# Nanobody variants against a SnoaL-like domain-containing protein

Target, a SnoaL-like domain-containing protein: MVDDQVSRNLKGMDDLDFTGWNRADWDGVFAHHHTDDVLVDWKGQPPTRGVREHIDAMKAYVASVGGTPPQITSHPIAFGSGEWTCVIGEFEGGGRMVTVAKWHDGAIAEEYIWA

Starting nanobody, numbered sequentially along the chain: QVQLVESGGGLVQPGGSLRLSCAASGFDFKYHFMNWVRQPPGKGLEWVSDISPSMGIKTYVDSVEGRFTIIRDNDKKMVYLQMTSLKTEDTAVYYCAKDDFPSRRDRLDHEGQGTQVTVSS

A model of the two together, with the target as the first chain:
Amino acid sequence: MVDDQVSRNLKGMDDLDFTGWNRADWDGVFAHHHTDDVLVDWKGQPPTRGVREHIDAMKAYVASVGGTPPQITSHPIAFGSGEWTCVIGEFEGGGRMVTVAKWHDGAIAEEYIWA
Amino acid sequence: QVQLVESGGGLVQPGGSLRLSCAASGFDFKYHFMNWVRQPPGKGLEWVSDISPSMGIKTYVDSVEGRFTIIRDNDKKMVYLQMTSLKTEDTAVYYCAKDDFPSRRDRLDHEGQGTQVTVSS
């Protein structure tokens, strides 16, 4: 028996990172996977509330690192329980990120990032 | 240049099985969703299945769930559709496609010539 909610949300994480983030598709795929008032708590950064504020913060970060989003190359570890997902992302050139997300109706409502 | 080449179609009886193949080139295959879509006689394109880039999450249209299996091989840049328990309504030209995740399914597209599946009644 497959948990359809967890599977749909994990599919969303694959799309968010490989299509939204990697291609800097902020107003399309990236925005699509977040609720309008999403809470994002990126360790070491001020937290944001709202998908627009989140996008603005990501654009600023991308600008600070040379104008191209650090590319995610794989999600080697991914699982979920109920409304929650936990995904490890690997970056081109090394480095890893852990994203814990709480989903609401197929979009991320709370996102916690350790990079 | 993006190229998608479908094969493996044929004429089968109801209840039969087929395995479709799609060879991909011209893009970084492992980072893209891959899809199967089909065009039944006299109808438009219908999304059948997709598989996510890294996690391999598989999704199917209700009418084929439990009968069809999408498979990807990132090393060989191949996507497959294993079809079983075929029905006459599965008769269609089958195409593979990249990047048609749900938010964009109303913009179904294909690059290749497709492969004909005919299920005789």

Nothing here was measured in a laboratory: all structures and effects on binding were predicted by computation.

## 1. Variant p.His32Tyr/p.Met55Leu

In the starting design, the first reference, binder His32 hydrogen-bonded to target Arg23. Binder Met55 lay against target Leu10, Asp14, His75, Ala78 and Val87, with a backbone hydrogen bond to Asp14. With tyrosine at 32 and leucine at 55, the variant was a better predicted binder and became the reference.

Tyr32 rested against target Arg23, and Leu55 kept the methionine's contacts except Val87. Binder Asp100 gained a backbone hydrogen bond to Arg23, while binder Asp99 lost its salt bridge to it and binder Phe101 left target Lys11 and Asp15. Neither mutation was tested alone, so neither could take the credit.

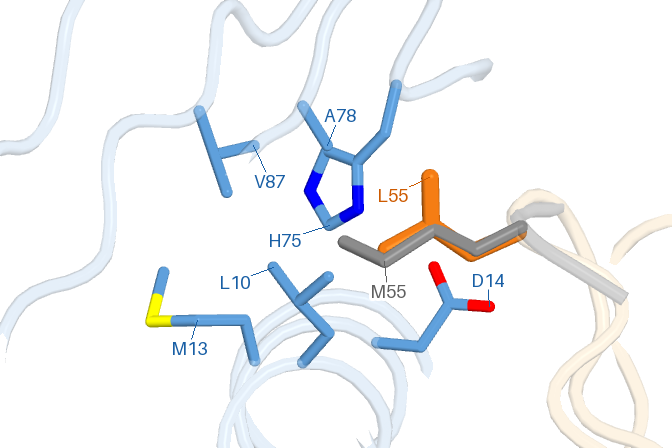
The p.Met55Leu site, with the old side chain in gray, the new one in orange, and target Leu10, Met13, Asp14, His75, Ala78 and Val87 in blue. Only one of the repeated predictions is pictured each time, with dashes for its possible hydrogen bonds; some don't hold up in repeat predictions, and the text doesn't count them.

## 2. Variant p.Phe101Gly

Binder Phe101 now only grazed target Arg23, Asp25 and Val29. Replacing it with glycine was expected to help, and the mutation was carried forward.

Gly101 formed a backbone hydrogen bond to target Arg23 in place of the one from binder Asp100. Binder Asp99 recovered its salt bridge to Arg23, and binder Arg104 gained one to target Asp15. Removing a bulky, little-used ring probably let the loop settle more favorably.

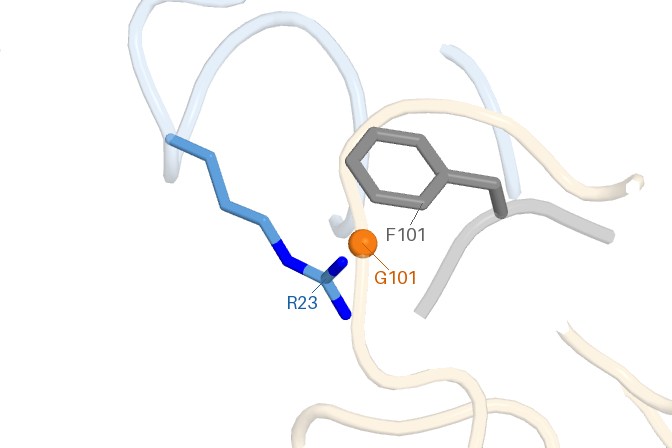
The p.Phe101Gly site beside target Arg23, with the old binder superimposed on the new pose.

## 3. Variant p.Tyr32Phe

Binder Tyr32 leaned on target Arg23, and this mutation removed its hydroxyl group. The change was predicted to be neutral, so the reference kept tyrosine.

Phe32 made the same contact, suggesting that the aromatic ring mattered here and the hydroxyl added little.

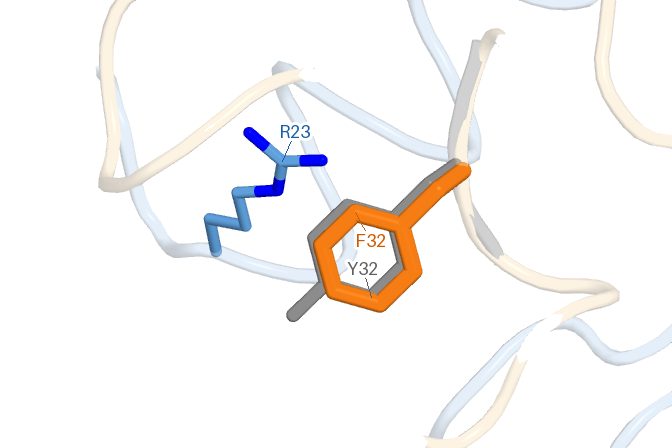
The p.Tyr32Phe site with target Arg23.

## 4. Variant p.Asp50Tyr

Binder Asp50 formed a salt bridge with target Lys11. Tyrosine in its place was predicted to be strongly deleterious and was not kept.

The variant could not be placed reliably on the target, so its contacts were unknown. Plausibly, the mutation both deprived the lysine of a charge partner and forced a large ring into a space suited to a short side chain.

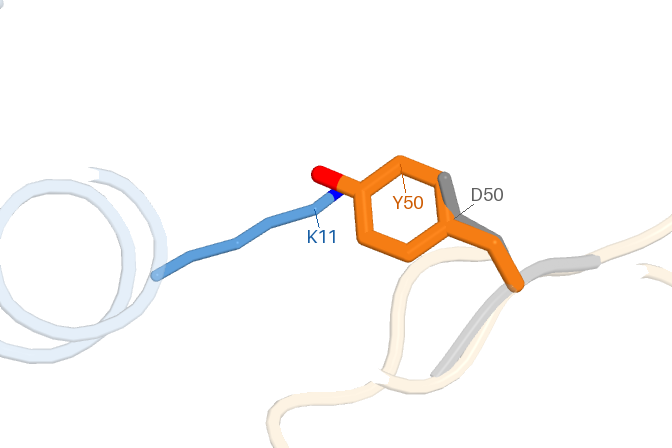
The p.Asp50Tyr variant overlaid on the earlier design's pose, near target Lys11.

## 5. Variant p.Lys30Arg

Binder Lys30 made only glancing contact with target Phe18 and Thr73. Exchanging it for arginine was expected to make no real difference, and the reference stood.

Arg30 rested against target Thr73. The swap preserved the positive charge, and the position was probably too peripheral for that contact to matter.

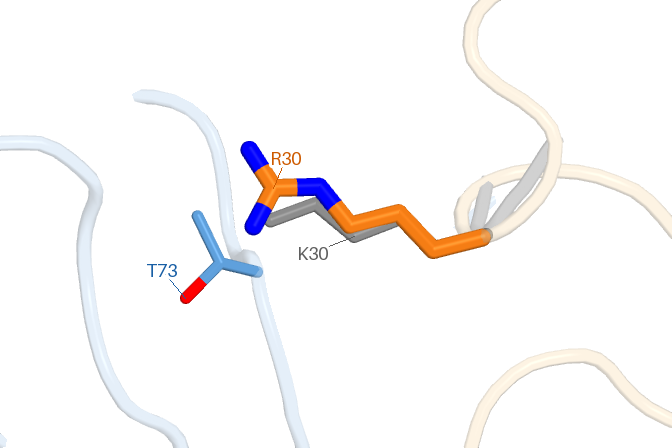
The p.Lys30Arg site with target Thr73.

## 6. Variant p.Tyr31Arg/p.Ile57Leu

Binder Tyr31 lay against target Phe18 and Thr73, and binder Ile57 against target Leu10 and Lys11. With arginine at 31 and leucine at 57, the variant was a poorer predicted binder and was set aside.

Leu57 kept the isoleucine's partners. Arg31 still touched target Phe18, lost Thr73 and formed a salt bridge with target Glu92. Position 31 saw the larger chemical change, but this variant alone could not separate the two mutations.

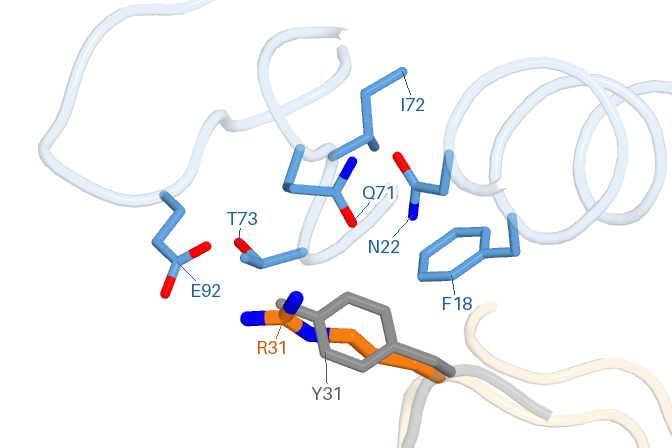
The p.Tyr31Arg site in the double variant, with target residues including Phe18, Thr73 and Glu92.

## 7. Variant p.Tyr31Arg

Here binder Tyr31, the neighbor of target Phe18 and Thr73, became arginine while binder Ile57 stayed. The single mutation was expected to hurt and was not adopted.

Arg31 touched target Phe18, hydrogen-bonded to Gln71 and again paired with Glu92. This mutation was thus enough to account for the previous result. Exposed polar bonds compete with water, and these probably did not repay the loss of the ring's broad contact.

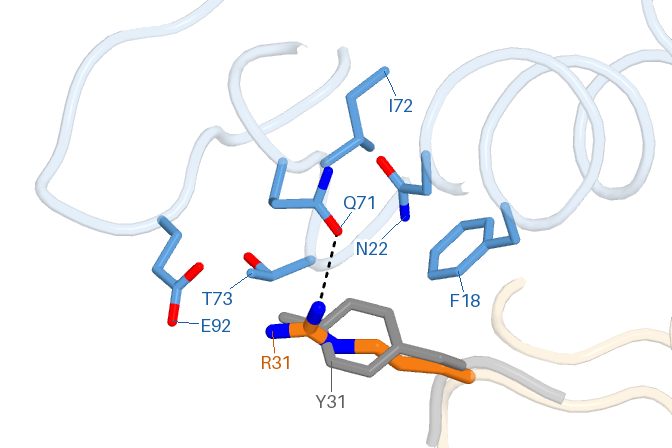
The p.Tyr31Arg site with target Phe18, Asn22, Gln71, Ile72, Thr73 and Glu92.

## 8. Variant p.Tyr32Glu

The ring of binder Tyr32, which rested on target Arg23, gave way to a negatively charged glutamate. The result was a much poorer predicted binder, and tyrosine stayed.

Glu32 did form a salt bridge with Arg23, while binder Ser54 lost contact with target Ser74. Since phenylalanine had been tolerated, the position seemed to prefer a ring. Another acid near binder Asp99, which already paired with that arginine, may also have been unfavorable.

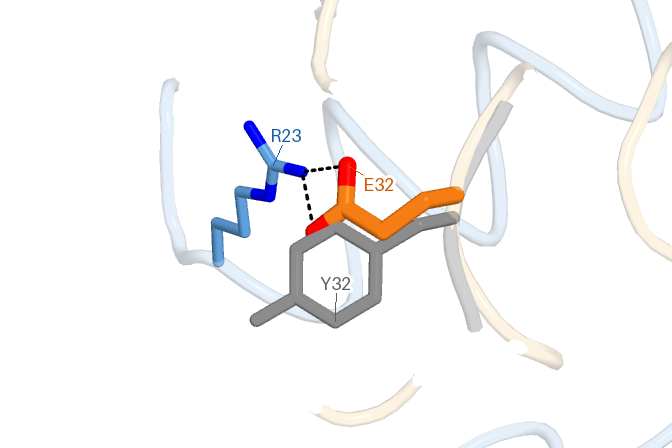
The p.Tyr32Glu site with target Arg23.

## 9. Variant p.Thr59Trp/p.Pro102Lys

In the reference, binder Thr59 hydrogen-bonded to target Lys11, and binder Pro102 sat against target Asp25. Tryptophan at 59 together with lysine at 102 was expected to hurt badly, and neither was retained.

No dependable binding arrangement emerged. Tryptophan may have crowded target Lys11, or the new lysine may have disturbed its own loop, but the damage could not be assigned to either.

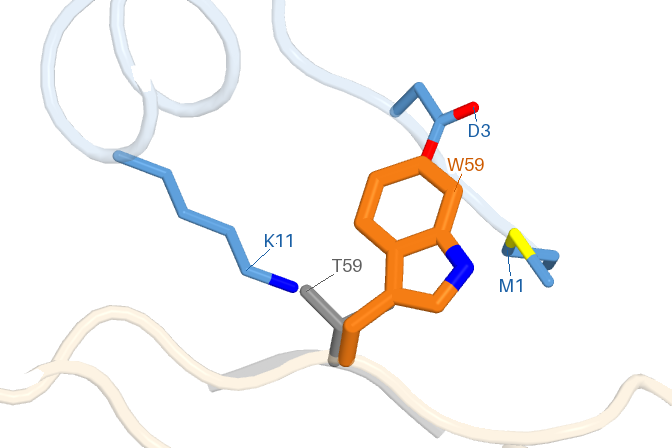
The p.Thr59Trp site with target Met1, Asp3 and Lys11.

## 10. Variant p.Phe33Thr/p.Asp100Gln

Binder Phe33 lay across target Lys11 and Asp15, whereas binder Asp100 only brushed target Arg23. Changing them to threonine and glutamine, respectively, was predicted to be highly deleterious, leaving the reference unchanged.

Thr33 hydrogen-bonded to target Asp15, and Gln100 found no consistent partner. Binder Thr59 still touched target Lys11 but without its hydrogen bond, binder Arg104 lost its salt bridge to Asp15, and binder Ser54 parted from target Ser74. Losing the ring may have loosened this region, although neither mutation was isolated.

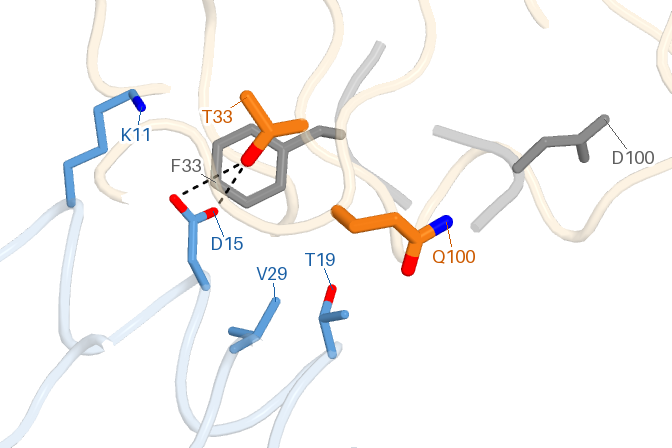
The p.Phe33Thr/p.Asp100Gln sites with target Lys11, Asp15, Thr19 and Val29.

## 11. Variant p.Asp99Arg

Binder Asp99 held a salt bridge with target Arg23, and arginine reversed its charge. This variant was a far poorer predicted binder and was dropped.

Arg99 paired with target Asp15 instead, and the nanobody shifted on the target. Repulsion from Arg23 and the longer side chain probably disrupted the fit more than the new bridge could offset.

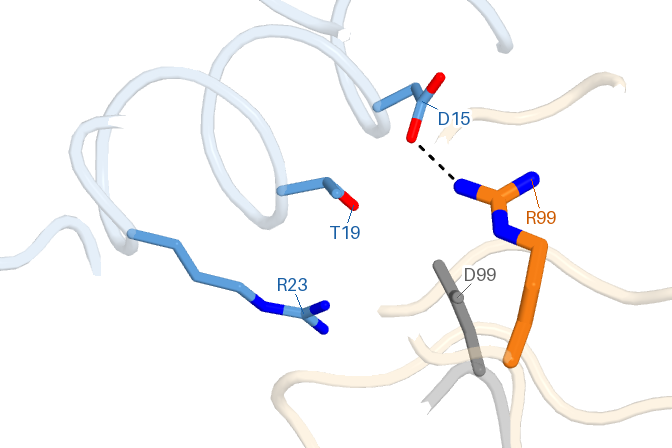
The p.Asp99Arg site with target Asp15, Thr19 and Arg23.

## 12. Variant p.Ser52His

Binder Ser52 nestled against target Asp14 and hydrogen-bonded to it. Histidine there was expected to hurt severely, so serine remained.

The modelled placement was too uncertain to yield contacts. Histidine can also form hydrogen bonds, but its ring was probably too large for so close an approach.

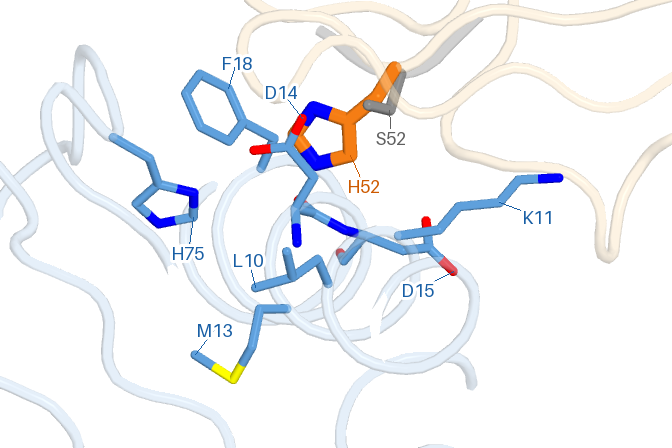
The p.Ser52His variant overlaid on the earlier design's pose, with target residues including Lys11, Asp14 and Phe18.

## 13. Variant p.Pro53Ile

Binder Pro53 sat against target Asp14 and Phe18. Its replacement by isoleucine was predicted to be strongly deleterious and was not carried forward.

The complex had no trustworthy modelled geometry. Both residues are nonpolar, so proline's compact shape and its restraint of the backbone were the likelier things lost.

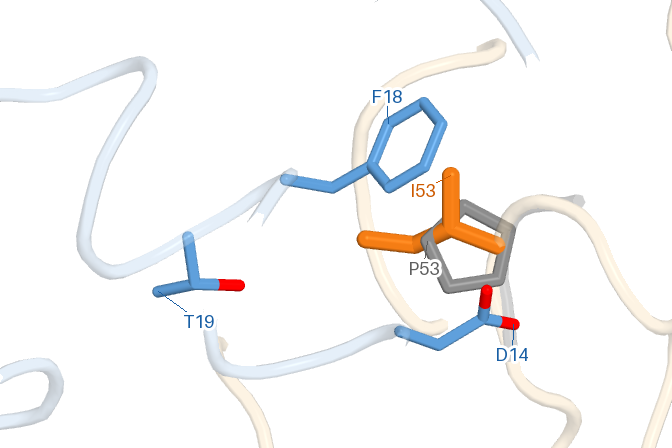
The p.Pro53Ile site with target Asp14, Phe18 and Thr19.

## 14. Variant p.Pro102Gly

Binder Pro102, which contacted target Asp25, became glycine. The variant was a much better predicted binder and took over as the reference.

Gly102 itself only skimmed target Asp15, Thr19 and Arg23. Its neighbor, binder Ser103, gained backbone and side-chain hydrogen bonds to Asp15, while binder Arg104 lost its salt bridge to that residue. Glycine allows backbone angles that proline forbids, and this freedom probably brought the serine into position.

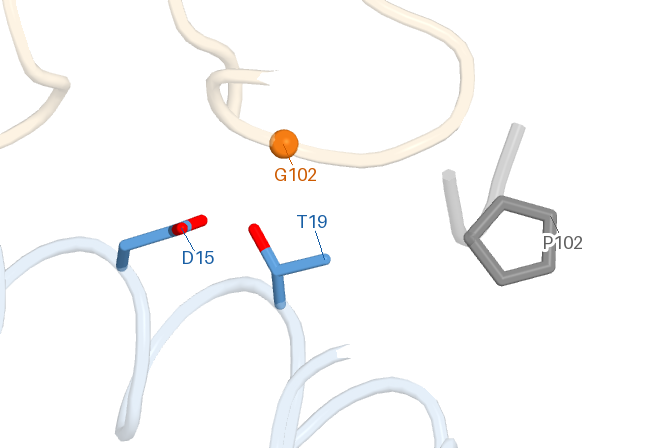
The p.Pro102Gly site with target Asp15 and Thr19, the old binder superimposed on the new pose.

## 15. Variant p.Asp99Ile

Binder Asp99, still paired with target Arg23 in the new reference, was changed to uncharged isoleucine. This was expected to hurt greatly, and aspartate was kept.

Ile99 made no lasting contact with the target, and binder Ser103 lost its backbone hydrogen bond to target Asp15. Removing the charge, like reversing it, was costly, which pointed to the salt bridge as an anchor for the loop.

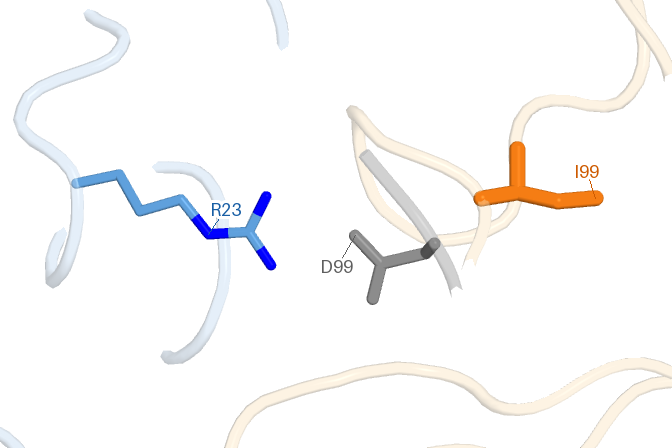
The p.Asp99Ile site with target Arg23.

## 16. Variant p.Leu55Asn

Binder Leu55 fitted against target Leu10, Asp14, His75 and Ala78, with a backbone hydrogen bond to Asp14. Asparagine, similar in size but polar, gave a far poorer predicted binder, and the reference held.

No reliable docking arrangement was found. An amide probably could not replace leucine's nonpolar contacts, and burying it would carry a cost in shedding water.

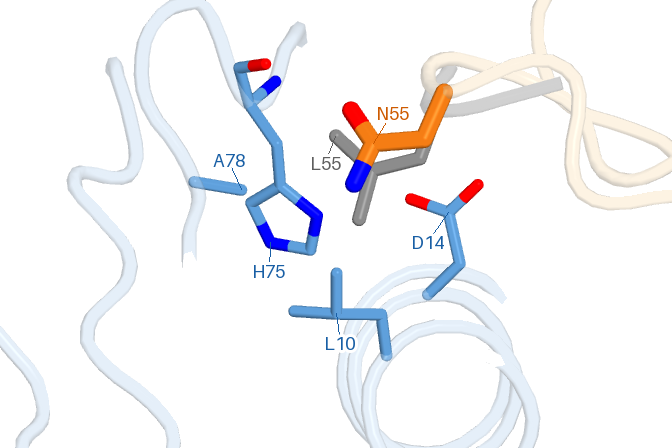
The p.Leu55Asn variant overlaid on the earlier design's pose, with target Leu10, Asp14, His75 and Ala78.

## 17. Variant p.Leu55Ser

Binder Leu55, lodged among target Leu10, Asp14, His75 and Ala78, was next changed to the small, polar serine. The mutation was predicted to be highly deleterious and was not kept.

The nanobody's position was again unresolved. Methionine and leucine had both occupied this patch, whereas both polar replacements fared badly, suggesting a need for a sizeable hydrophobic side chain.

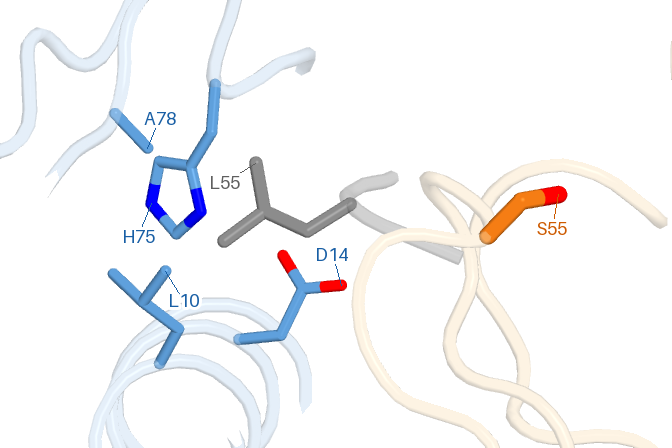
The p.Leu55Ser variant overlaid on the earlier design's pose, with target Leu10, Asp14, His75 and Ala78.

## The final design and what the predictions favored

The best design overall carried p.His32Tyr/p.Met55Leu/p.Phe101Gly/p.Pro102Gly. It was a far better predicted binder than the start, and its interface was modelled with confidence.

Final nanobody: QVQLVESGGGLVQPGGSLRLSCAASGFDFKYYFMNWVRQPPGKGLEWVSDISPSLGIKTYVDSVEGRFTIIRDNDKKMVYLQMTSLKTEDTAVYYCAKDDGGSRRDRLDHEGQGTQVTVSS

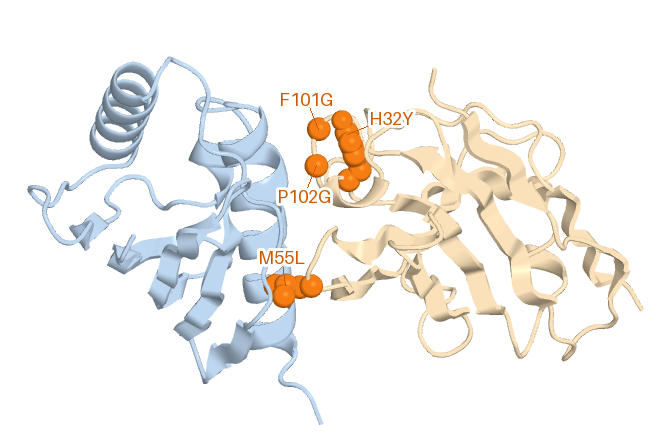
The whole final complex, with the target in pale blue, the binder in pale orange and the side chains that differ from the start as orange spheres.

Much of the modelled interface lay on helical target residues from Leu10 to Arg23. Around target Asp14 and Phe18, the predictions favored compact binder residues, Ser52 and Pro53, and a hydrophobic side chain at 55 reaching target Leu10, His75 and Ala78. Binder Ser54 added hydrogen bonds to target Asp14 and His75 but was never varied.

The target's positive charges were best met by an acid and a ring together: binder Asp50 and Phe33 at target Lys11, supported by binder Thr59, and binder Asp99 with tyrosine or phenylalanine at 32 for target Arg23. The evidence for positions 33 and 59 came only from double mutations. Tyrosine was preferred to arginine at binder position 31, beside target Phe18 and Thr73. Glycines were favored at 101 and 102, apparently freeing the loop so that binder Ser103 could bond to target Asp15.

The predictions argued against bulky residues at binder positions 50 and 52, trading the proline at 53 for isoleucine, polar residues at 55, and losing the acid at 99. They also disfavored exchanging the rings at 31 and 32 for charged side chains, even when a new salt bridge formed.